The target is the transcriptional regulator MraZ from Pseudomonadota.

Target sequence: MFRGISNLNVDTKGRIAIPSRYRESIQQSASGQMVVTVDHTDHCLLVYAMDEWINVERTLMRLPNMNRSVRNMQRLVLGHASEVELDSQGRIRLSPPLREYAGIEKASVLVGQANKFELWDEGTWLAQRDSWIAEAQANLETDDVLSQVSL

Starting binder: SPFSASELESMMAMAERRFDSLERELEEAKREIRRARRRGDSRALRSAQRRRKAIFAALRALVPIYMALFDELEEYQ

Co-folded model of the target and the binder:
Amino acid sequence: MFRGISNLNVDTKGRIAIPSRYRESIQQSASGQMVVTVDHTDHCLLVYAMDEWINVERTLMRLPNMNRSVRNMQRLVLGHASEVELDSQGRIRLSPPLREYAGIEKASVLVGQANKFELWDEGTWLAQRDSWIAEAQANLETDDVLSQVSL
Amino acid sequence: SPFSASELESMMAMAERRFDSLERELEEAKREIRRARRRGDSRALRSAQRRRKAIFAALRALVPIYMALFDELEEYQ
């Protein structure tokens, strides 16, 4: 189960280092094999260990009553899926099309979401987080958000 | 398409059964990995890990085949 938020940088070769606290689990369950794809709703990437991605694929293949809209969403998610593997330093490579989709240049945020990660451009993440906070707190101030991110 | 709708449906059902069979093989490979770790048997562990990787590859290869069959069948509707 993946929990937590991590600030990461994408290197000049398009790689991110998966936080060390997750690496042993991914090596044990999937031999370091992972899949990166797009989220069809938000402009972020979805990152799965291969064993969990197989579960996602099974679910997609067994959906009863697939309609055209659901099928097109599946084509986008499956069509952008890129198989990657943890290297000896725990890094995975993000292809240029995937980085472009998410608007990721360098500063990024990895968000644990139980069975997967979401990977966001940092600027996009902060703007989205400010939006959620503003909805919950009618008088959200920008300075409060910036001080909270440092926690 | 050179195939009838009935033939495509039969091929899709076969792909689903193959996926299920590969998933059962995957669970066997996972059990072999756990046993090899408990015994400290490095050779058995590496062999079982290679088998799991091969099964992952087979499962991954099957999905685009299934989706292509589904797309072909959709043209009859």

All structures here are modeled, so every effect on binding is a prediction rather than a measurement.

Round 1. Binder V63 and F70, on helix 2, rest against target E57 and target M66 and R71, respectively. Do V63→Y and F70→K improve binding?

Prediction: Yes, and this becomes the baseline for comparison. Y63 also reaches target M61 and L78, while K70 hydrogen-bonds to the backbone of target M61 and L63. Either swap could be responsible.

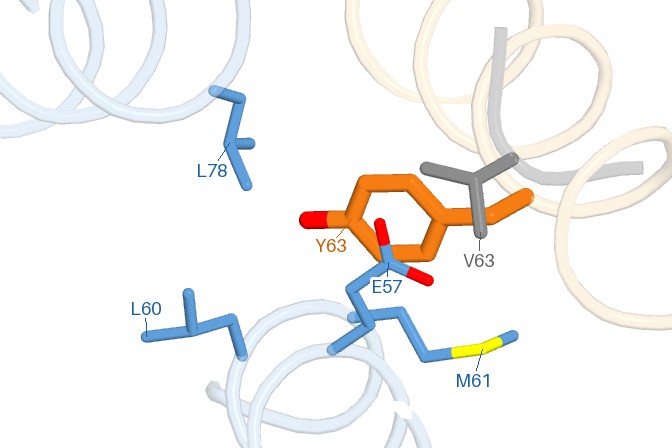
V63→Y beside target E57, M61 and L78, with old side chains gray, new ones orange and target residues blue. Throughout, dashed lines are the polar contacts of just the one model drawn; the text counts only contacts that most of the models share.

Round 2. On helix 2, R52 hydrogen-bonds to target Q28, S29 and S31, K53 pairs with target E85, and F56 covers target M50, D51 and I54. Would I regret ordering R52→Y, K53→N and F56→L?

Prediction: Probably; binding gets far worse. No reliable pose emerges, perhaps because neighboring polar and hydrophobic contacts are disturbed together.

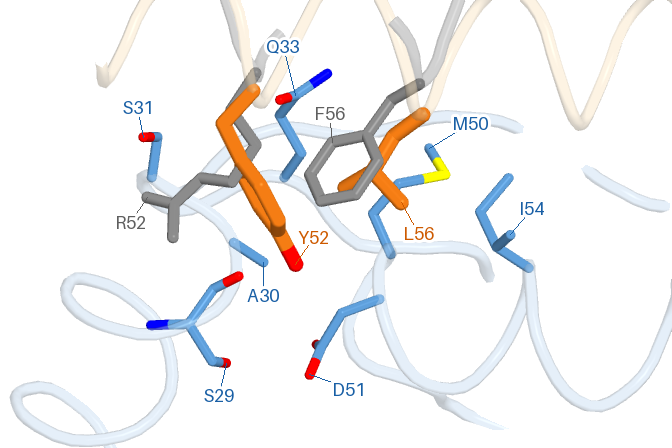
R52→Y and F56→L overlaid on the baseline pose, near target S31, M50 and I54.

Round 3. Binder Y63 lies against target E57, M61 and L78. Does Y63→K make this a better binder?

Prediction: No, a far worse one, with no dependable placement. Although target E57 is acidic, a charge probably fits poorly beside the greasy methionine and leucine.

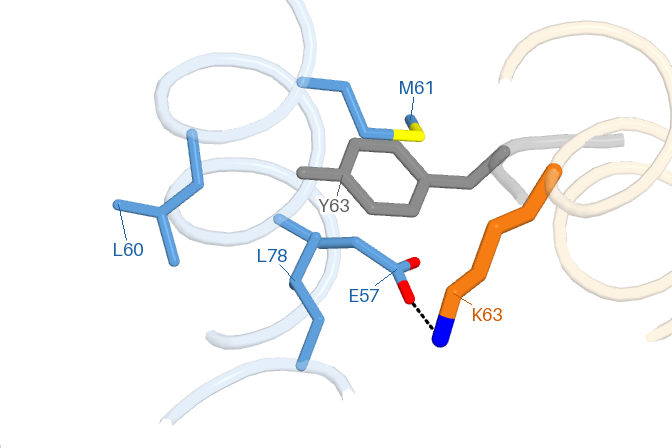
Y63→K with target E57, M61 and L78.

Round 4. E23, on helix 1, forms a salt bridge with target R58, and F56 covers target M50 and I54. What happens to binding with E23→D and F56→V?

Prediction: It gets much weaker, and the pose is uncertain. Both side chains shorten, so either may fall short of its partners.

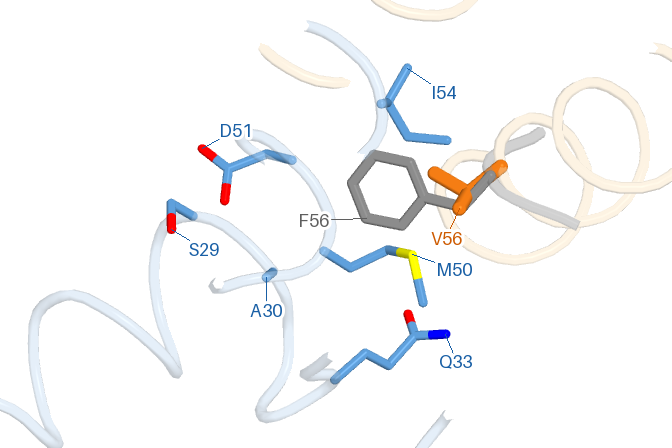
F56→V overlaid on the baseline pose, near target M50, D51 and I54.

Round 5. Binder R52 hydrogen-bonds to target S31 and the backbone of target Q28 and S29. If R52→D were the only difference from the baseline, would binding stay the same?

Prediction: No, it would drop sharply, leaving no trustworthy pose. Aspartate is short and cannot donate hydrogen bonds, which these backbone carbonyls probably require.

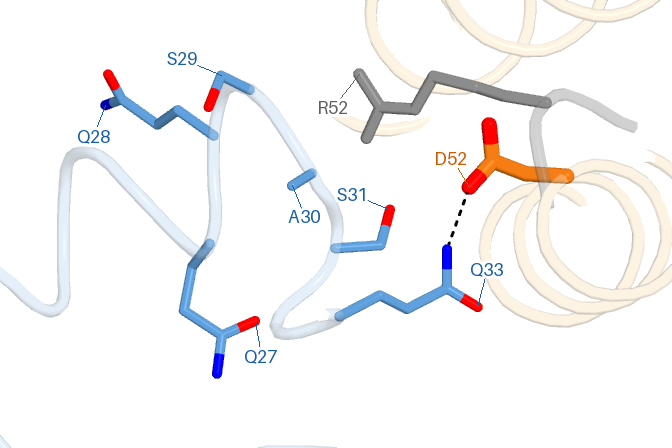
R52→D with target Q28, S29 and S31.

Round 6. The baseline still has R52 bonded to target Q28, S29 and S31. Does R52→Q improve binding?

Prediction: Yes, and the swap is kept. Q52 hydrogen-bonds to target S29 and S31 and touches target A30; elsewhere, binder K30 pairs with target D51. The site seems to need a hydrogen-bond donor of suitable reach more than a positive charge.

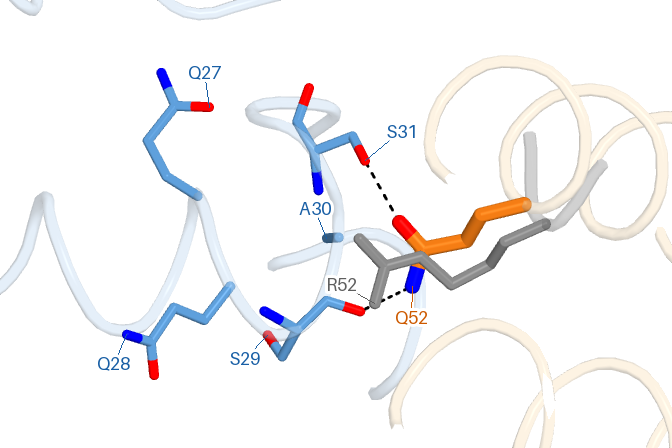
R52→Q with target S29, A30 and S31.

Round 7. D20, on helix 1, pairs with target R58, while R60, on helix 2, pairs with target E83 and touches target M50 and I54. Would I regret ordering D20→G and R60→D?

Prediction: Probably; binding is far worse, and the model cannot settle on a pose. Likely causes include lost salt bridges, an acid facing target E83, and glycine loosening the helix.

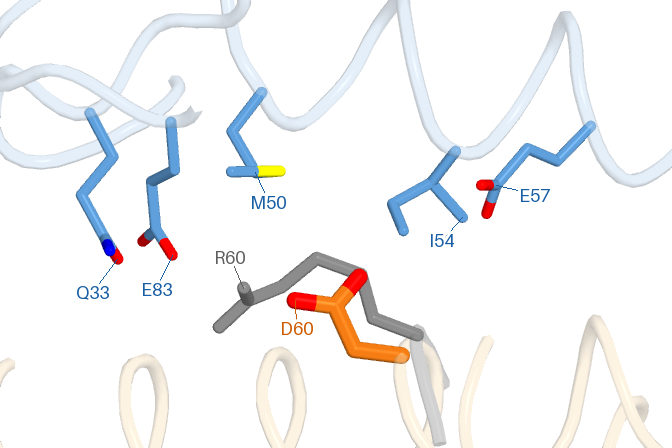
R60→D overlaid on the baseline pose, near target E57 and E83.

Round 8. R37 on helix 1 touches target Q28, while L59 and Y66 on helix 2 touch target I54 and M61, respectively. Do R37→I, L59→N and Y66→H make a better binder?

Prediction: No, a much worse one, without a credible pose. Putting polar groups against hydrophobic partners may be costly, though no swap can be blamed individually.

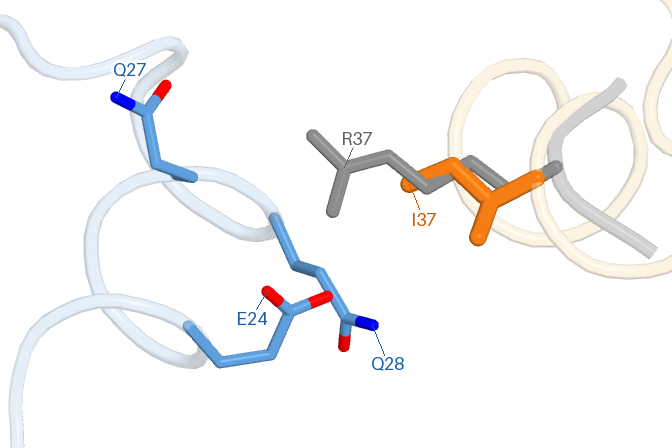
R37→I overlaid on the baseline pose, near target Q27 and Q28.

Round 9. Q49, on helix 2, touches target S31, and F56 sits among target A30, M50, D51 and I54. What happens to binding with Q49→M and F56→Y?

Prediction: It weakens. M49 gains a backbone hydrogen bond to target S31 and Y56 bonds to target S29, but binder K30 loses its salt bridge. The new bonds may not repay the cost of burying a hydroxyl, although M49 could also be responsible.

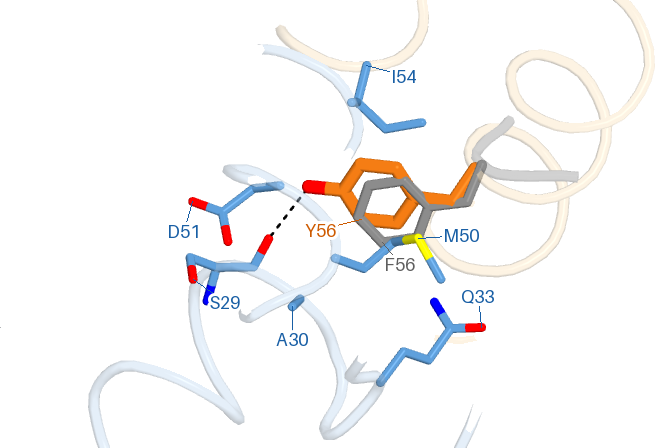
F56→Y with target S29, M50 and I54.

Round 10. Binder F56 and R60 both touch target M50 and I54, and R60 pairs with target E83. With F56→H and R60→M as the only differences, would binding stay the same?

Prediction: No, it would fall steeply. H56 hydrogen-bonds to target Q33, and M60 touches target M50, W53 and E83 without a salt bridge. The more polar ring and the missing charge are both plausible causes.

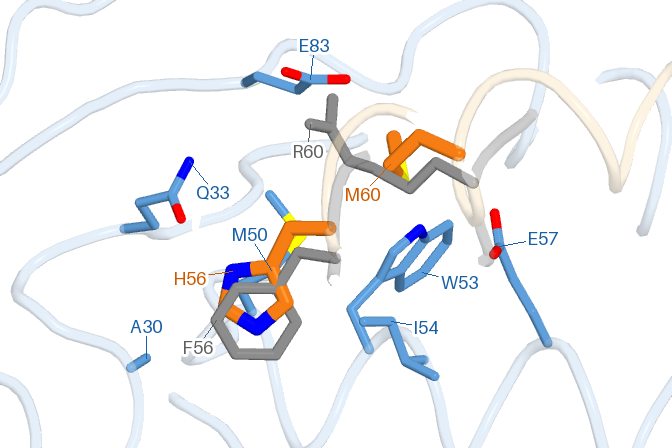
F56→H and R60→M with target Q33, M50 and E83.

Round 11. M67, on helix 2, rests on target M61. Does M67→F improve binding?

Prediction: No, it makes binding worse. F67 touches target L60, M61 and Q74, while binder K30 loses its salt bridge. The ring may be crowded by binder Y63, one helical turn away.

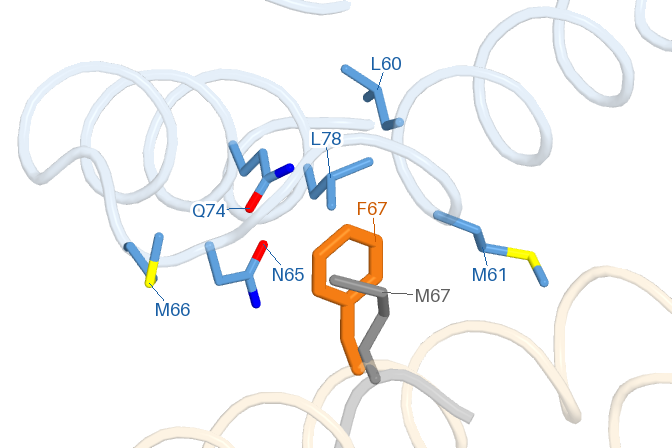
M67→F with target L60, M61 and Q74.

Round 12. Binder Y66 leans on target M61. Would I regret ordering Y66→F?

Prediction: Not really; binding is about the same, so the baseline stands. F66 keeps that contact, suggesting the hydroxyl contributes little.

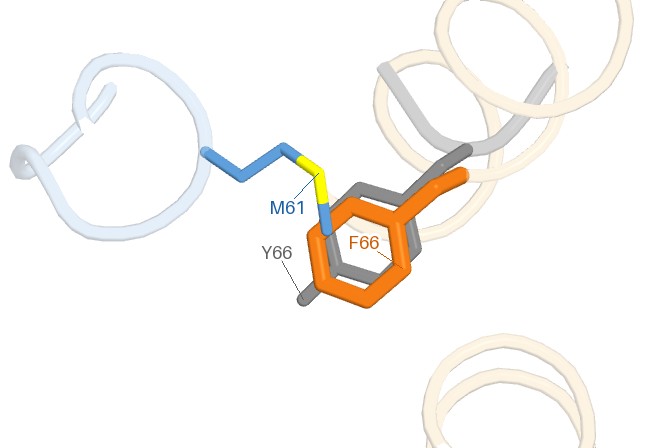
Y66→F with target M61.

Round 13. E16, on helix 1, forms a salt bridge with target R58, and Y66 touches target M61. Do E16→L and Y66→F make a better binder?

Prediction: Yes, and both carry forward. L16 settles against target M61 and R62, binder F19 reaches target I54, and binder D20 switches from target R58 to R62. Since Y66→F alone is neutral, the leucine probably supplies the gain by extending hydrophobic cover over the methionine.

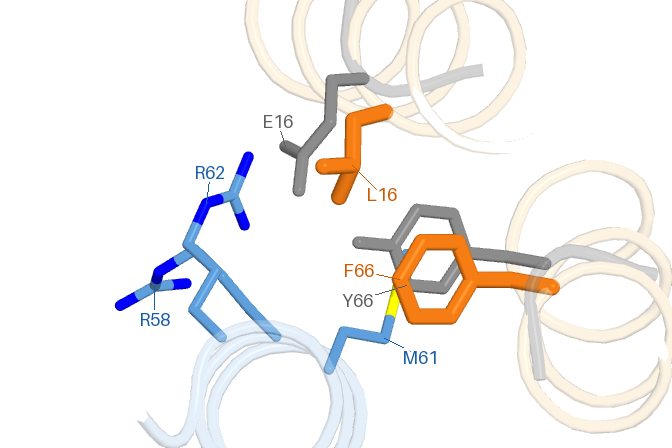
E16→L and Y66→F with target R58, M61 and R62.

Round 14. Binder L59 sits against target I54. What happens to binding with L59→V?

Prediction: It gets weaker. V59 still touches target I54, but binder R60 no longer does. Valine is shorter and less suited to helices, so packing probably loosens.

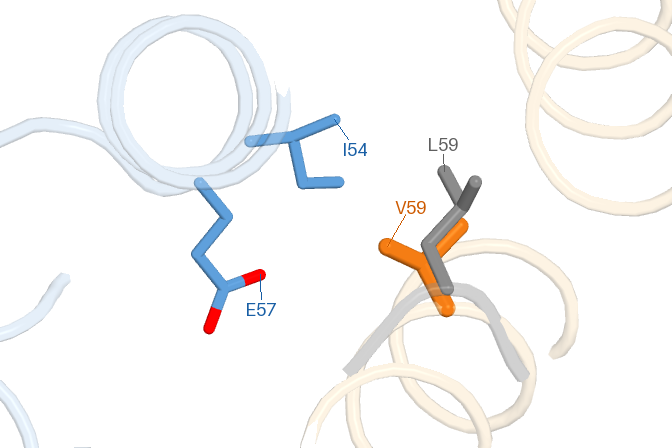
L59→V with target I54 and E57.

Round 15. Binder K53 touches target S31 and Q33 and pairs with target E85, while F56 covers target A30, M50, D51 and I54. If only K53→Y and F56→I differed, would binding stay the same?

Prediction: No, it would decrease greatly. Y53 keeps only target Q33, I56 trades target D51 for Q33, and binder Q49 and R60 lose some packing. Isoleucine may fill the aromatic ring's space poorly, but the swaps cannot be separated.

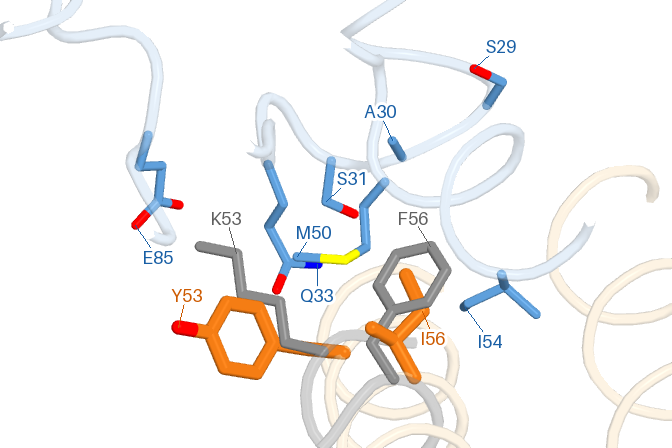
F56→I and K53→Y with target Q33, M50 and E85.

Round 16. Binder K53 pairs with target E85, Y63 spans target E57, L60, M61 and L78, and M67 only grazes target Q74. Do K53→I, Y63→T and M67→F improve binding?

Prediction: Yes, and all three join the baseline. I53 lies against target S31 and Q33 without the salt bridge, T63 hydrogen-bonds to target E57, and F67 takes over target L60, M61 and L78. Shrinking residue 63 may make room for the ring that hurts in round 11, though no swap's share is isolated.

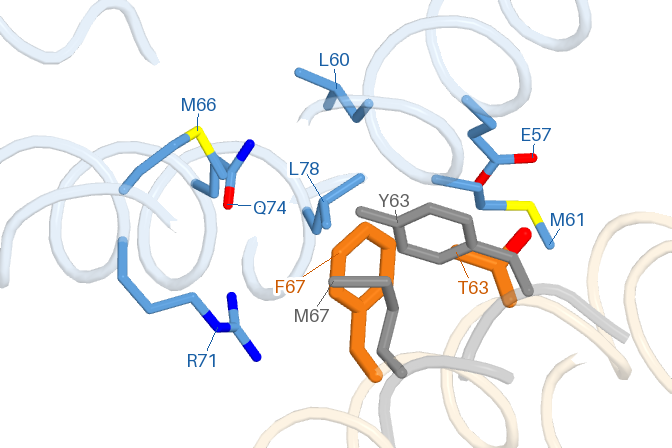
Y63→T and M67→F with target E57, L60, M61 and L78.

Round 17. Binder D20 forms a salt bridge with target R62. Would I regret ordering D20→E?

Prediction: Not really; binding is roughly unchanged, and D20 stays. E20 makes the same bridge, so either acid seems to serve.

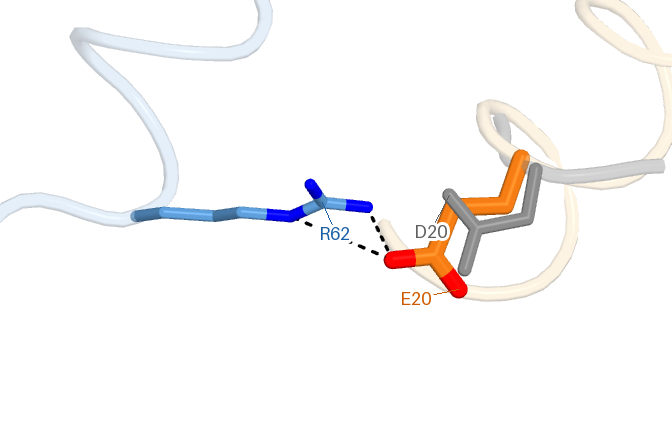
D20→E with target R62.

The best design comes from round 16. It carries E16→L, R52→Q, K53→I, Y63→T, Y66→F, M67→F and F70→K, and is predicted to bind far better than the start, with a confidently modeled interface.

Final binder: SPFSASELESMMAMALRRFDSLERELEEAKREIRRARRRGDSRALRSAQRRQIAIFAALRALTPIFFALKDELEEYQ

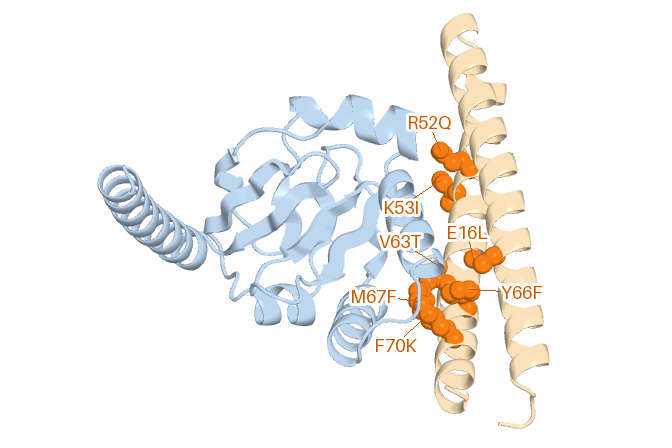
The final complex, with the target pale blue, the binder pale orange and side chains changed from the start as orange spheres.

The predictions favor hydrophobic cover on two target patches. Binder F56 and L59 cover the one around target M50 and I54, while binder L16, F19, F66 and F67 cover the one around target M61. A large ring seems welcome at binder position 63 or 67, but not both.

Around these patches, the favored design matches polar partners. Binder Q52 hydrogen-bonds to target S29 and S31, T63 to target E57, and K70 to the target backbone. Binder R60 pairs with target E57 and E83, while binder acids at 20, 23 and 71 meet target arginines.

The models argue against aspartate at binder position 52, lysine at 63 and valine at 59. Every design replacing binder F56 or R60 also fares worse, so keeping both is prudent, although neither is tested alone.